Client: The target is a bacterial ester cyclase, or possibly one domain of it: MTSYFKAIRSAFDDRSIRRGIIIAEGQLVACQTWIEGTFVREFTMSPAGPLPPNGRRVIFDLINIFRFDDQGRLVEEWVRTDYRSFLRQLGAEGR

My starting antibody Fv is: VH: EVKLEESGAELVRPGASVTLSCAASGYIFTNAAMHWVKQPPVGGLEWIGTLFDNIDFAAYNQNFKGRATLTADKSSSTAYMELRSLTSEDSAVYYCTRGGEQKGLFFGIKALDYWGQGTSVTVSS VL: DIQMTQSPSSLSASLGGKVTITCQSSQDVRDRLGWYQHKPGKGPRLLIHYASNLQPDIPSRFSGSGSGRDYSFSISNLEPEDTATYYCLQYYRLPLTFGAGTKLELK

In silico complex, binder last:
Amino acid sequence: MTSYFKAIRSAFDDRSIRRGIIIAEGQLVACQTWIEGTFVREFTMSPAGPLPPNGRRVIFDLINIFRFDDQGRLVEEWVRTDYRSFLRQLGAEGR
Amino acid sequence: EVKLEESGAELVRPGASVTLSCAASGYIFTNAAMHWVKQPPVGGLEWIGTLFDNIDFAAYNQNFKGRATLTADKSSSTAYMELRSLTSEDSAVYYCTRGGEQKGLFFGIKALDYWGQGTSVTVSS
Amino acid sequence: DIQMTQSPSSLSASLGGKVTITCQSSQDVRDRLGWYQHKPGKGPRLLIHYASNLQPDIPSRFSGSGSGRDYSFSISNLEPEDTATYYCLQYYRLPLTFGAGTKLELK
């Protein structure tokens, strides 16, 4: 899922990424992540499809889980967030 | 076999509200978004909104925002559309239609691959 | 919003012939373009998704092509059952937008 963070880099300016709690067990890593940025280009990795920019500063509060193989390569990634807050901040008209 | 079964025809007065239902079967309900489409007596098809029921988020056509509400009952695999403040311009056939099935957290919009039979709504003067 | 311009608005054609319908989008829709057949009293039927991929059980005489902003849909070997209204739909980005439709009649 390296394409998710690539999509973030492509769509947002003035980005910051912070990690909070990091837990590792074997080949799994779980972490808290905050991504902040200004939404200035199309974001393609939305659950509601691609979204046009709205110029707003947004903050995403994420949980990531990464799984690595024996050679240290990322082979799986899961991301969870409050998708309603996420989509609302990006201007995808919610209910 | 995928089926979308829509509720029956409605005759309503101006200013009233109507709630249309769409009972889905033959697939896992949360694996596909549900869309609603209007067909007026004259003219083409107009998208009303989409319910992404896997994340409980609805998006609406600007022309219907504030008047339409999309919901679902996941236990019965049934989608609902409420339209409020009806006028004669709302007289139309209304379709529910699903986006193609997909799994995972990040996916684009899929083509509308199955459609209900349509519900006729007539707003009488 | 992405506007879809569909041409022509109506067609009249002979059995066994071929027709072509076009849709132009105001922005690149990345092949997220579907073609639908709509007959009175029934829900629309998806014929082609992703610009050129036939749905299961759709005859190969239906075809789609194009990319970017310019898409075409053709029916060859026209049969009486092909009398219908045809629509394109872009599903790249919300709001979903349909072309205005093409009414096909067979002589």

Where do they meet?

Consultant: The heavy chain lies against the target's loop around P47 and A48, the helix bearing Y83 and R84, and the tail ending at R95. The light chain meets E42 and P50. H: and L: mark antibody residues, numbered sequentially along each chain; target residues have no prefix. All structures and binding effects here are computed estimates that only experiments could confirm.

Client: The first round is H:L105H, in CDR-H3, where leucine packs against Y83. What happens?

Consultant: Predicted binding hardly changes, so the starting design remains the parent, our running best. The more polar histidine only grazes R80 and Y83, suggesting that leucine's contact matters little in this pose.

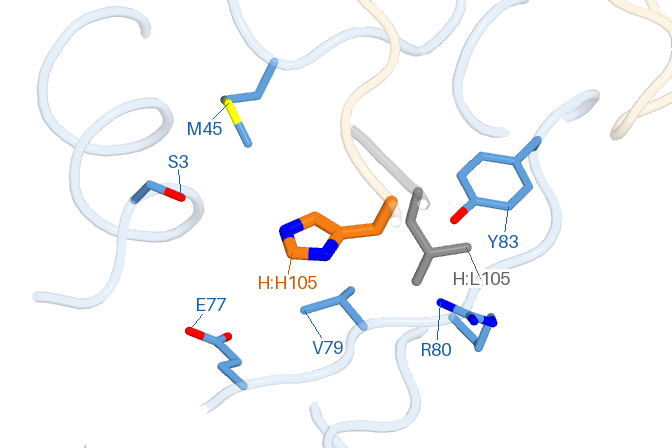
H:L105H near R80 and Y83, with the old side chain gray, the new one orange and target residues blue. Each close-up shows one of several predicted models, with close polar atoms joined by dashes; the text goes by what most predictions agree on, which may be fewer bonds.

Client: What about H:D56I with H:F107M? The aspartate in CDR-H2 has a backbone hydrogen bond to R84, and the phenylalanine brushes S46 and P47.

Consultant: That pair is expected to hurt, and we drop it. No reliable pose emerges. Removing an acid near R84 could be costly, but the two replacements cannot be separated.

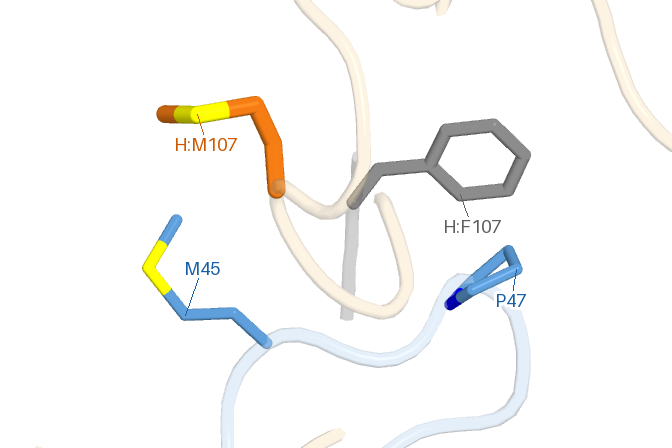
H:F107M with M45 and P47.

Client: H:N54, also in CDR-H2, has no stable contact. How does H:N54R fare?

Consultant: It is predicted to bind much more tightly and becomes the parent. The arginine packs against R80 despite their like charges, and the pose shifts: H:F52 and H:F57 reach P47, while H:L105 reaches Y4. The benefit probably comes from packing and repositioning that outweigh any repulsion.

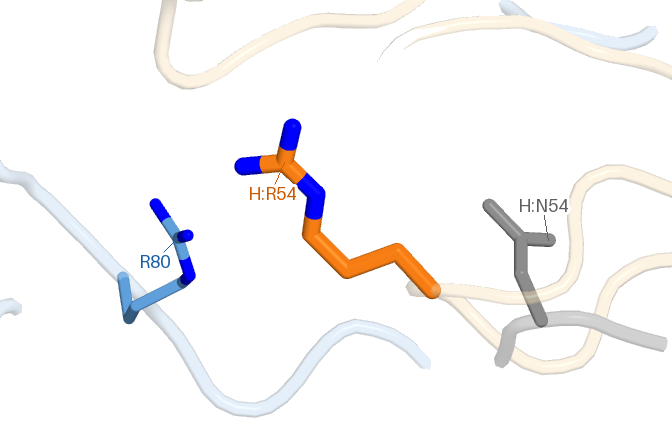
H:N54R with R80.

Client: Next is H:F57W plus H:G104V. The phenylalanine rests on P47, A48 and G94; the glycine lies lightly against V79 and Y83.

Consultant: This is a predicted loss, so the parent stays. Tryptophan adds L87 and a hydrogen bond to the A92 backbone, while valine only skims Y83. However, H:R54 leaves R80 and H:F52 leaves P47. Extra bulk at either position may disturb the fit.

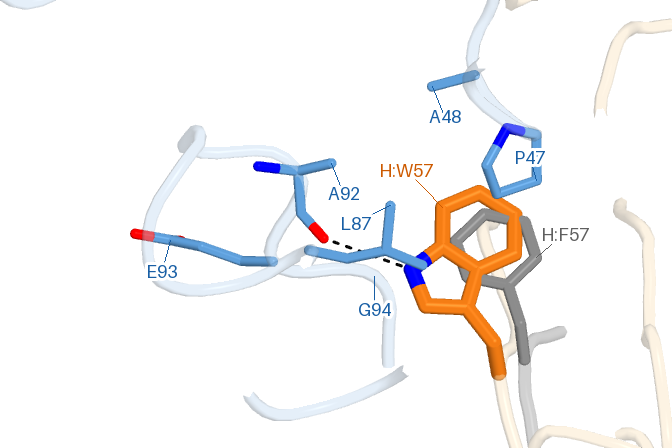
H:F57W with P47, A48, L87, A92 and G94.

Client: And H:G108P, where glycine just reaches M45, S46 and P47?

Consultant: Predicted binding stays level, and the parent is unchanged. Proline packs on M45 and H:F107 settles against Y83, but H:F52 loses P47, perhaps an even trade.

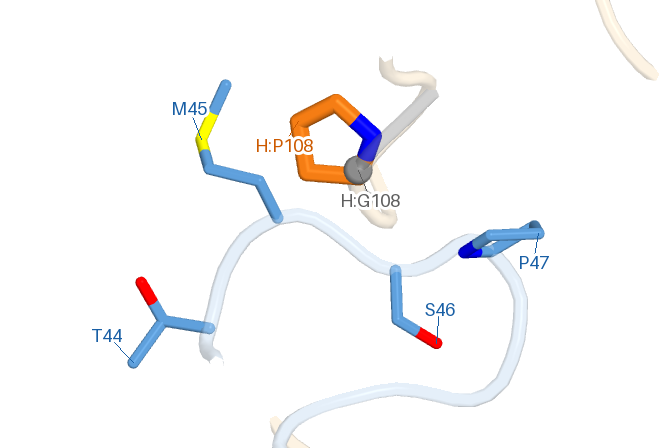
H:G108P beside the loop from T44 to P47.

Client: Suppose H:G108P, at that same glycine, comes with H:D53E and L:V29I, where neither old residue has a lasting contact?

Consultant: Together they are predicted to strengthen binding, and all three enter the parent. Proline again meets M45, with the same trade nearby, and the other two still make no steady contact. Since proline alone is neutral, they may help indirectly by shaping their loops, but the contacts do not explain the gain.

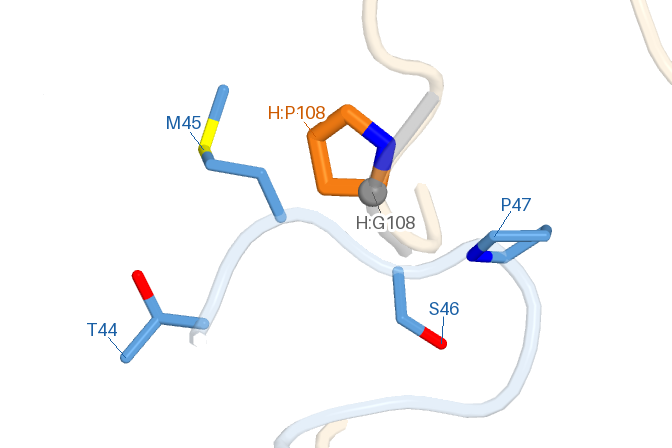
H:G108P with T44, M45, S46 and P47.

Client: In CDR-L3, L:Y92 packs against P50. What does L:Y92L do?

Consultant: It makes no clear difference to predicted binding and is set aside. Leucine covers P50 too, so a nonpolar surface seems sufficient there.

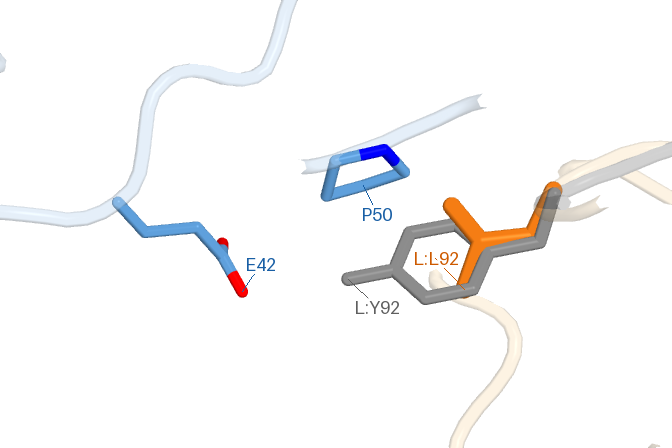
L:Y92L with E42 and P50.

Client: How about H:A59I? That CDR-H2 alanine makes only glancing contact with R95.

Consultant: The variant is predicted to bind far more weakly, and we discard it. Isoleucine packs on A92 and the pose shifts. H:F57 moves from P47 and A48 to R84 and R88, and H:R54 parts from R80. The branched side chain probably cannot fit the parent's arrangement.

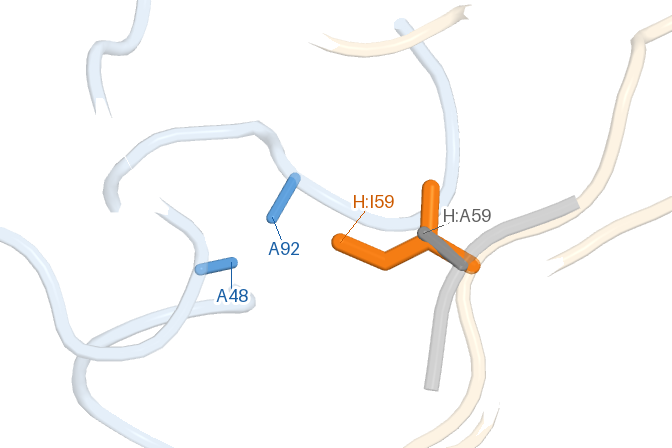
H:A59I with A48 and A92, the old binder laid onto the new pose.

Client: This round combines H:F57V, H:F107Y and L:Y92R. H:F57 touches P47, A48, L87 and G94; H:F107 touches Y83; L:Y92 touches P50.

Consultant: The result is a large predicted loss, and none is kept. The complex has no dependable pose to inspect. Shrinking H:F57 could strip away packing, and the others put polar groups at packing sites, but no single cause is isolated.

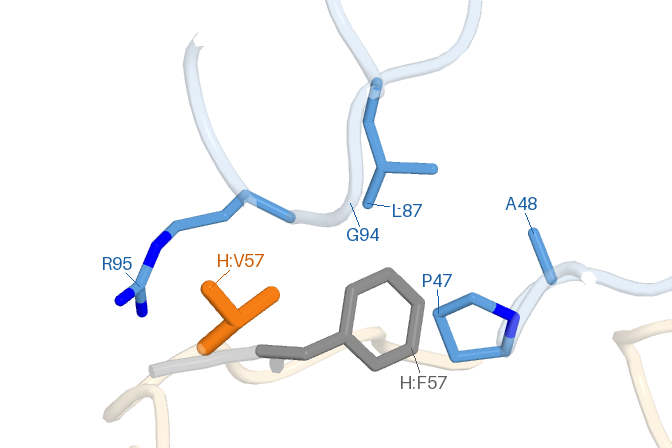
H:F57V with P47, A48, L87 and G94, the variant laid onto the earlier design's pose.

Client: What of H:G104I alone, where glycine grazes V79, R80 and Y83?

Consultant: It is predicted to weaken binding, so glycine stays. Isoleucine instead brushes M1, S3 and M45. H:L105 gives up L62 and T81 for F60, and H:R54 loses R80, although H:F107 gains a backbone hydrogen bond with S46. The loop likely needs glycine's small size or flexibility to seat its neighbors.

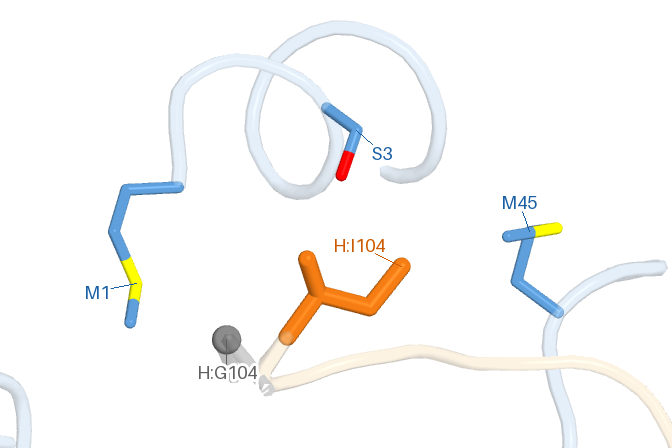
H:G104I with M1, S3 and M45.

Client: Consider H:L105P, H:F106L and L:L94M. H:L105 packs on Y4, L62, V79 and T81, with a backbone hydrogen bond to Y83. H:F106 sits among Y4, A7, I8, F43, M45, F60 and F86, and L:L94 rests on A48.

Consultant: This combination is expected to hurt, leaving the parent in place. Proline keeps the hydrogen bond but exchanges L62 and T81 for F60. Leucine at H:106 no longer reaches A7 or I8, and methionine only skirts P47 and A48. Poorer filling of the hydrophobic pocket is a plausible cause, though any of the three could contribute.

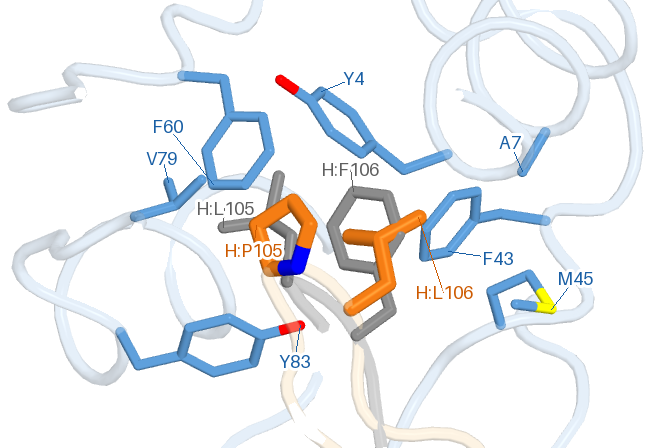
H:F106L and H:L105P with Y4, A7, F43, M45, F60, V79 and Y83.

Client: And H:R54Q with H:L105R? The old arginine is near R80, and the leucine lies against Y4, L62, V79 and T81.

Consultant: They are predicted to weaken binding sharply, and neither is retained. Glutamine finds no steady partner. The new arginine forms a salt bridge with E77, packs on M1 and Y4 and keeps the backbone bond to Y83, but leaves L62, V79 and T81. The salt bridge apparently cannot repay what is lost at the two positions.

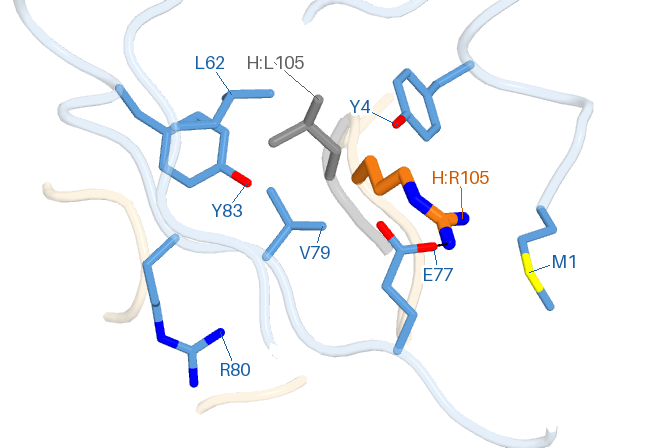
H:L105R with M1, Y4, L62, E77, V79 and Y83.

Client: What if L:Y92L is paired with L:L94Y? The old residues cover P50 and A48, respectively.

Consultant: That is a predicted gain, and both join the parent. Each keeps its partner, while H:I109 loses A48. L:Y92L alone is neutral, which points to L:L94Y, by itself or in combination. Its broad ring may cover A48 better, though no new contact accounts for the improvement.

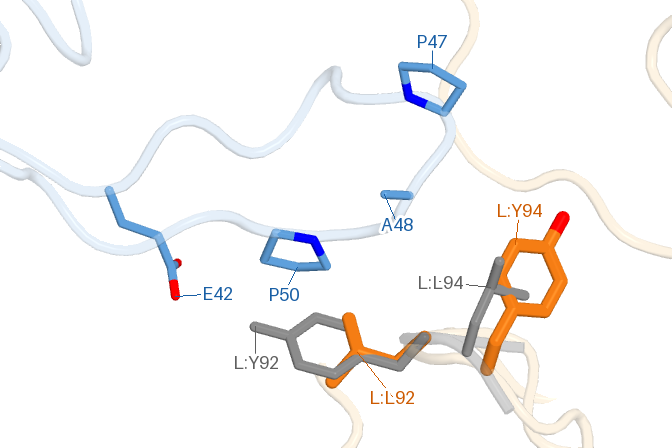
L:Y92L and L:L94Y with E42, P47, A48 and P50.

Client: Now take H:G104T and L:R30T. The glycine borders V79, R80 and Y83, and the CDR-L1 arginine has a salt bridge with E42.

Consultant: The pair is predicted to bind much more weakly, so the parent stands. H:T104 just touches Y83, and L:T30 has no stable contact. Losing the salt bridge and constraining the glycine position may both cost something.

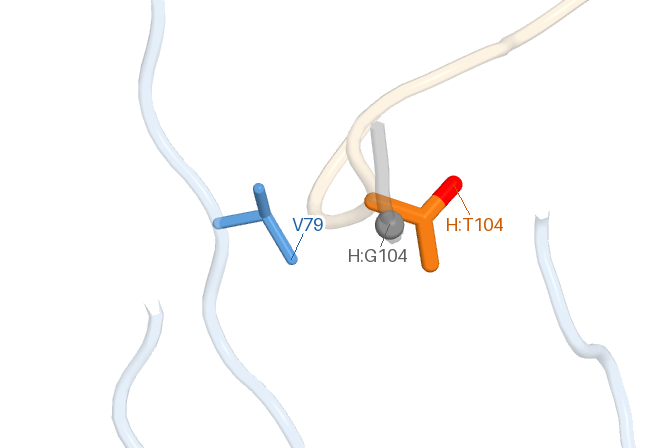
H:G104T with V79.

Client: How do H:G104Y, H:L105I and H:F106Y fare? They replace the glycine by V79, the leucine on L62 and the phenylalanine among F43, F60 and F86.

Consultant: They are expected to hurt badly and are not adopted. No trustworthy pose forms. Crowding at H:104, altered branching at H:105 or a hydroxyl in the oily pocket could each be responsible.

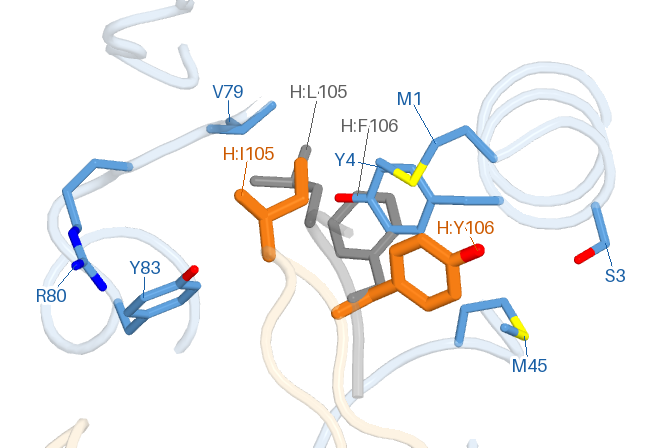
H:F106Y and H:L105I with Y4, M45, V79, R80 and Y83.

Client: What about H:R54W with H:A58D? The arginine neighbors R80, and the alanine lightly contacts R95.

Consultant: Predicted binding is about the same, so we keep the parent. Tryptophan packs on R80, while aspartate still only grazes R95. Unless the effects cancel, this suggests that reach and surface area matter more than charge at H:54.

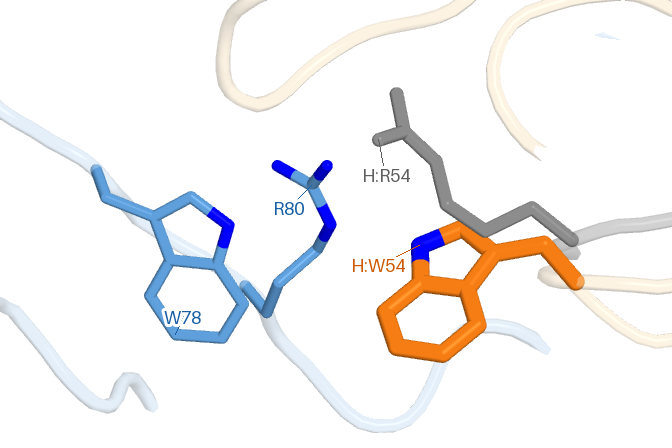
H:R54W with W78 and R80.

Client: Which design comes out best overall?

Consultant: The one carrying H:D53E, H:N54R, H:G108P, L:V29I, L:Y92L and L:L94Y. It has a confidently modelled interface and is predicted to bind far more tightly than the start. Its sequence is: VH: EVKLEESGAELVRPGASVTLSCAASGYIFTNAAMHWVKQPPVGGLEWIGTLFERIDFAAYNQNFKGRATLTADKSSSTAYMELRSLTSEDSAVYYCTRGGEQKGLFFPIKALDYWGQGTSVTVSS VL: DIQMTQSPSSLSASLGGKVTITCQSSQDIRDRLGWYQHKPGKGPRLLIHYASNLQPDIPSRFSGSGSGRDYSFSISNLEPEDTATYYCLQYLRYPLTFGAGTKLELK

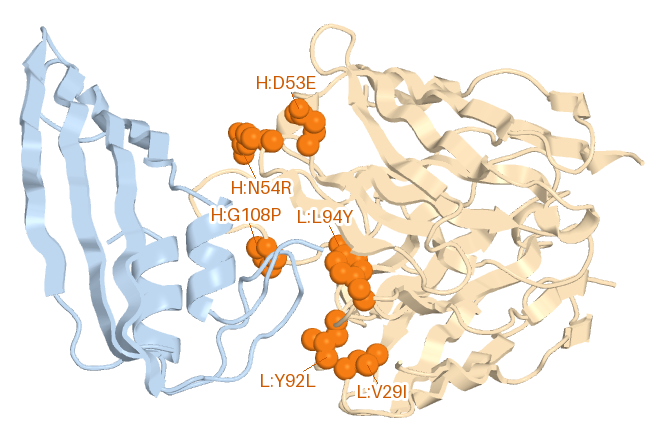
The whole final complex, with the target pale blue, the binder pale orange and side chains that differ from the start as orange spheres.

Client: So what does this target want from a binder?

Consultant: The predictions favor a hydrophobic CDR-H3, with phenylalanine at H:106 filling the pocket around Y4, F43, F60 and F86, and leucine at H:105 against L62 and V79. H:F107 on Y83 and H:P108 on M45 extend that surface.

In CDR-H2, they favor a large side chain at H:54 near R80, either arginine or possibly tryptophan, with H:I55 and H:F57 against P47. In CDR-L3, they favor tyrosine at L:94 on A48, and leucine or tyrosine at L:92 on P50. The modelled salt bridges, H:D56 with R84 and both L:R30 and L:R93 with E42, look worth preserving, though none is tested alone.

Avoid bulk at H:59 and keep glycine at H:104, since every variant replacing it is predicted to bind more weakly. Be wary, too, of trading hydrophobic packing for a new polar contact.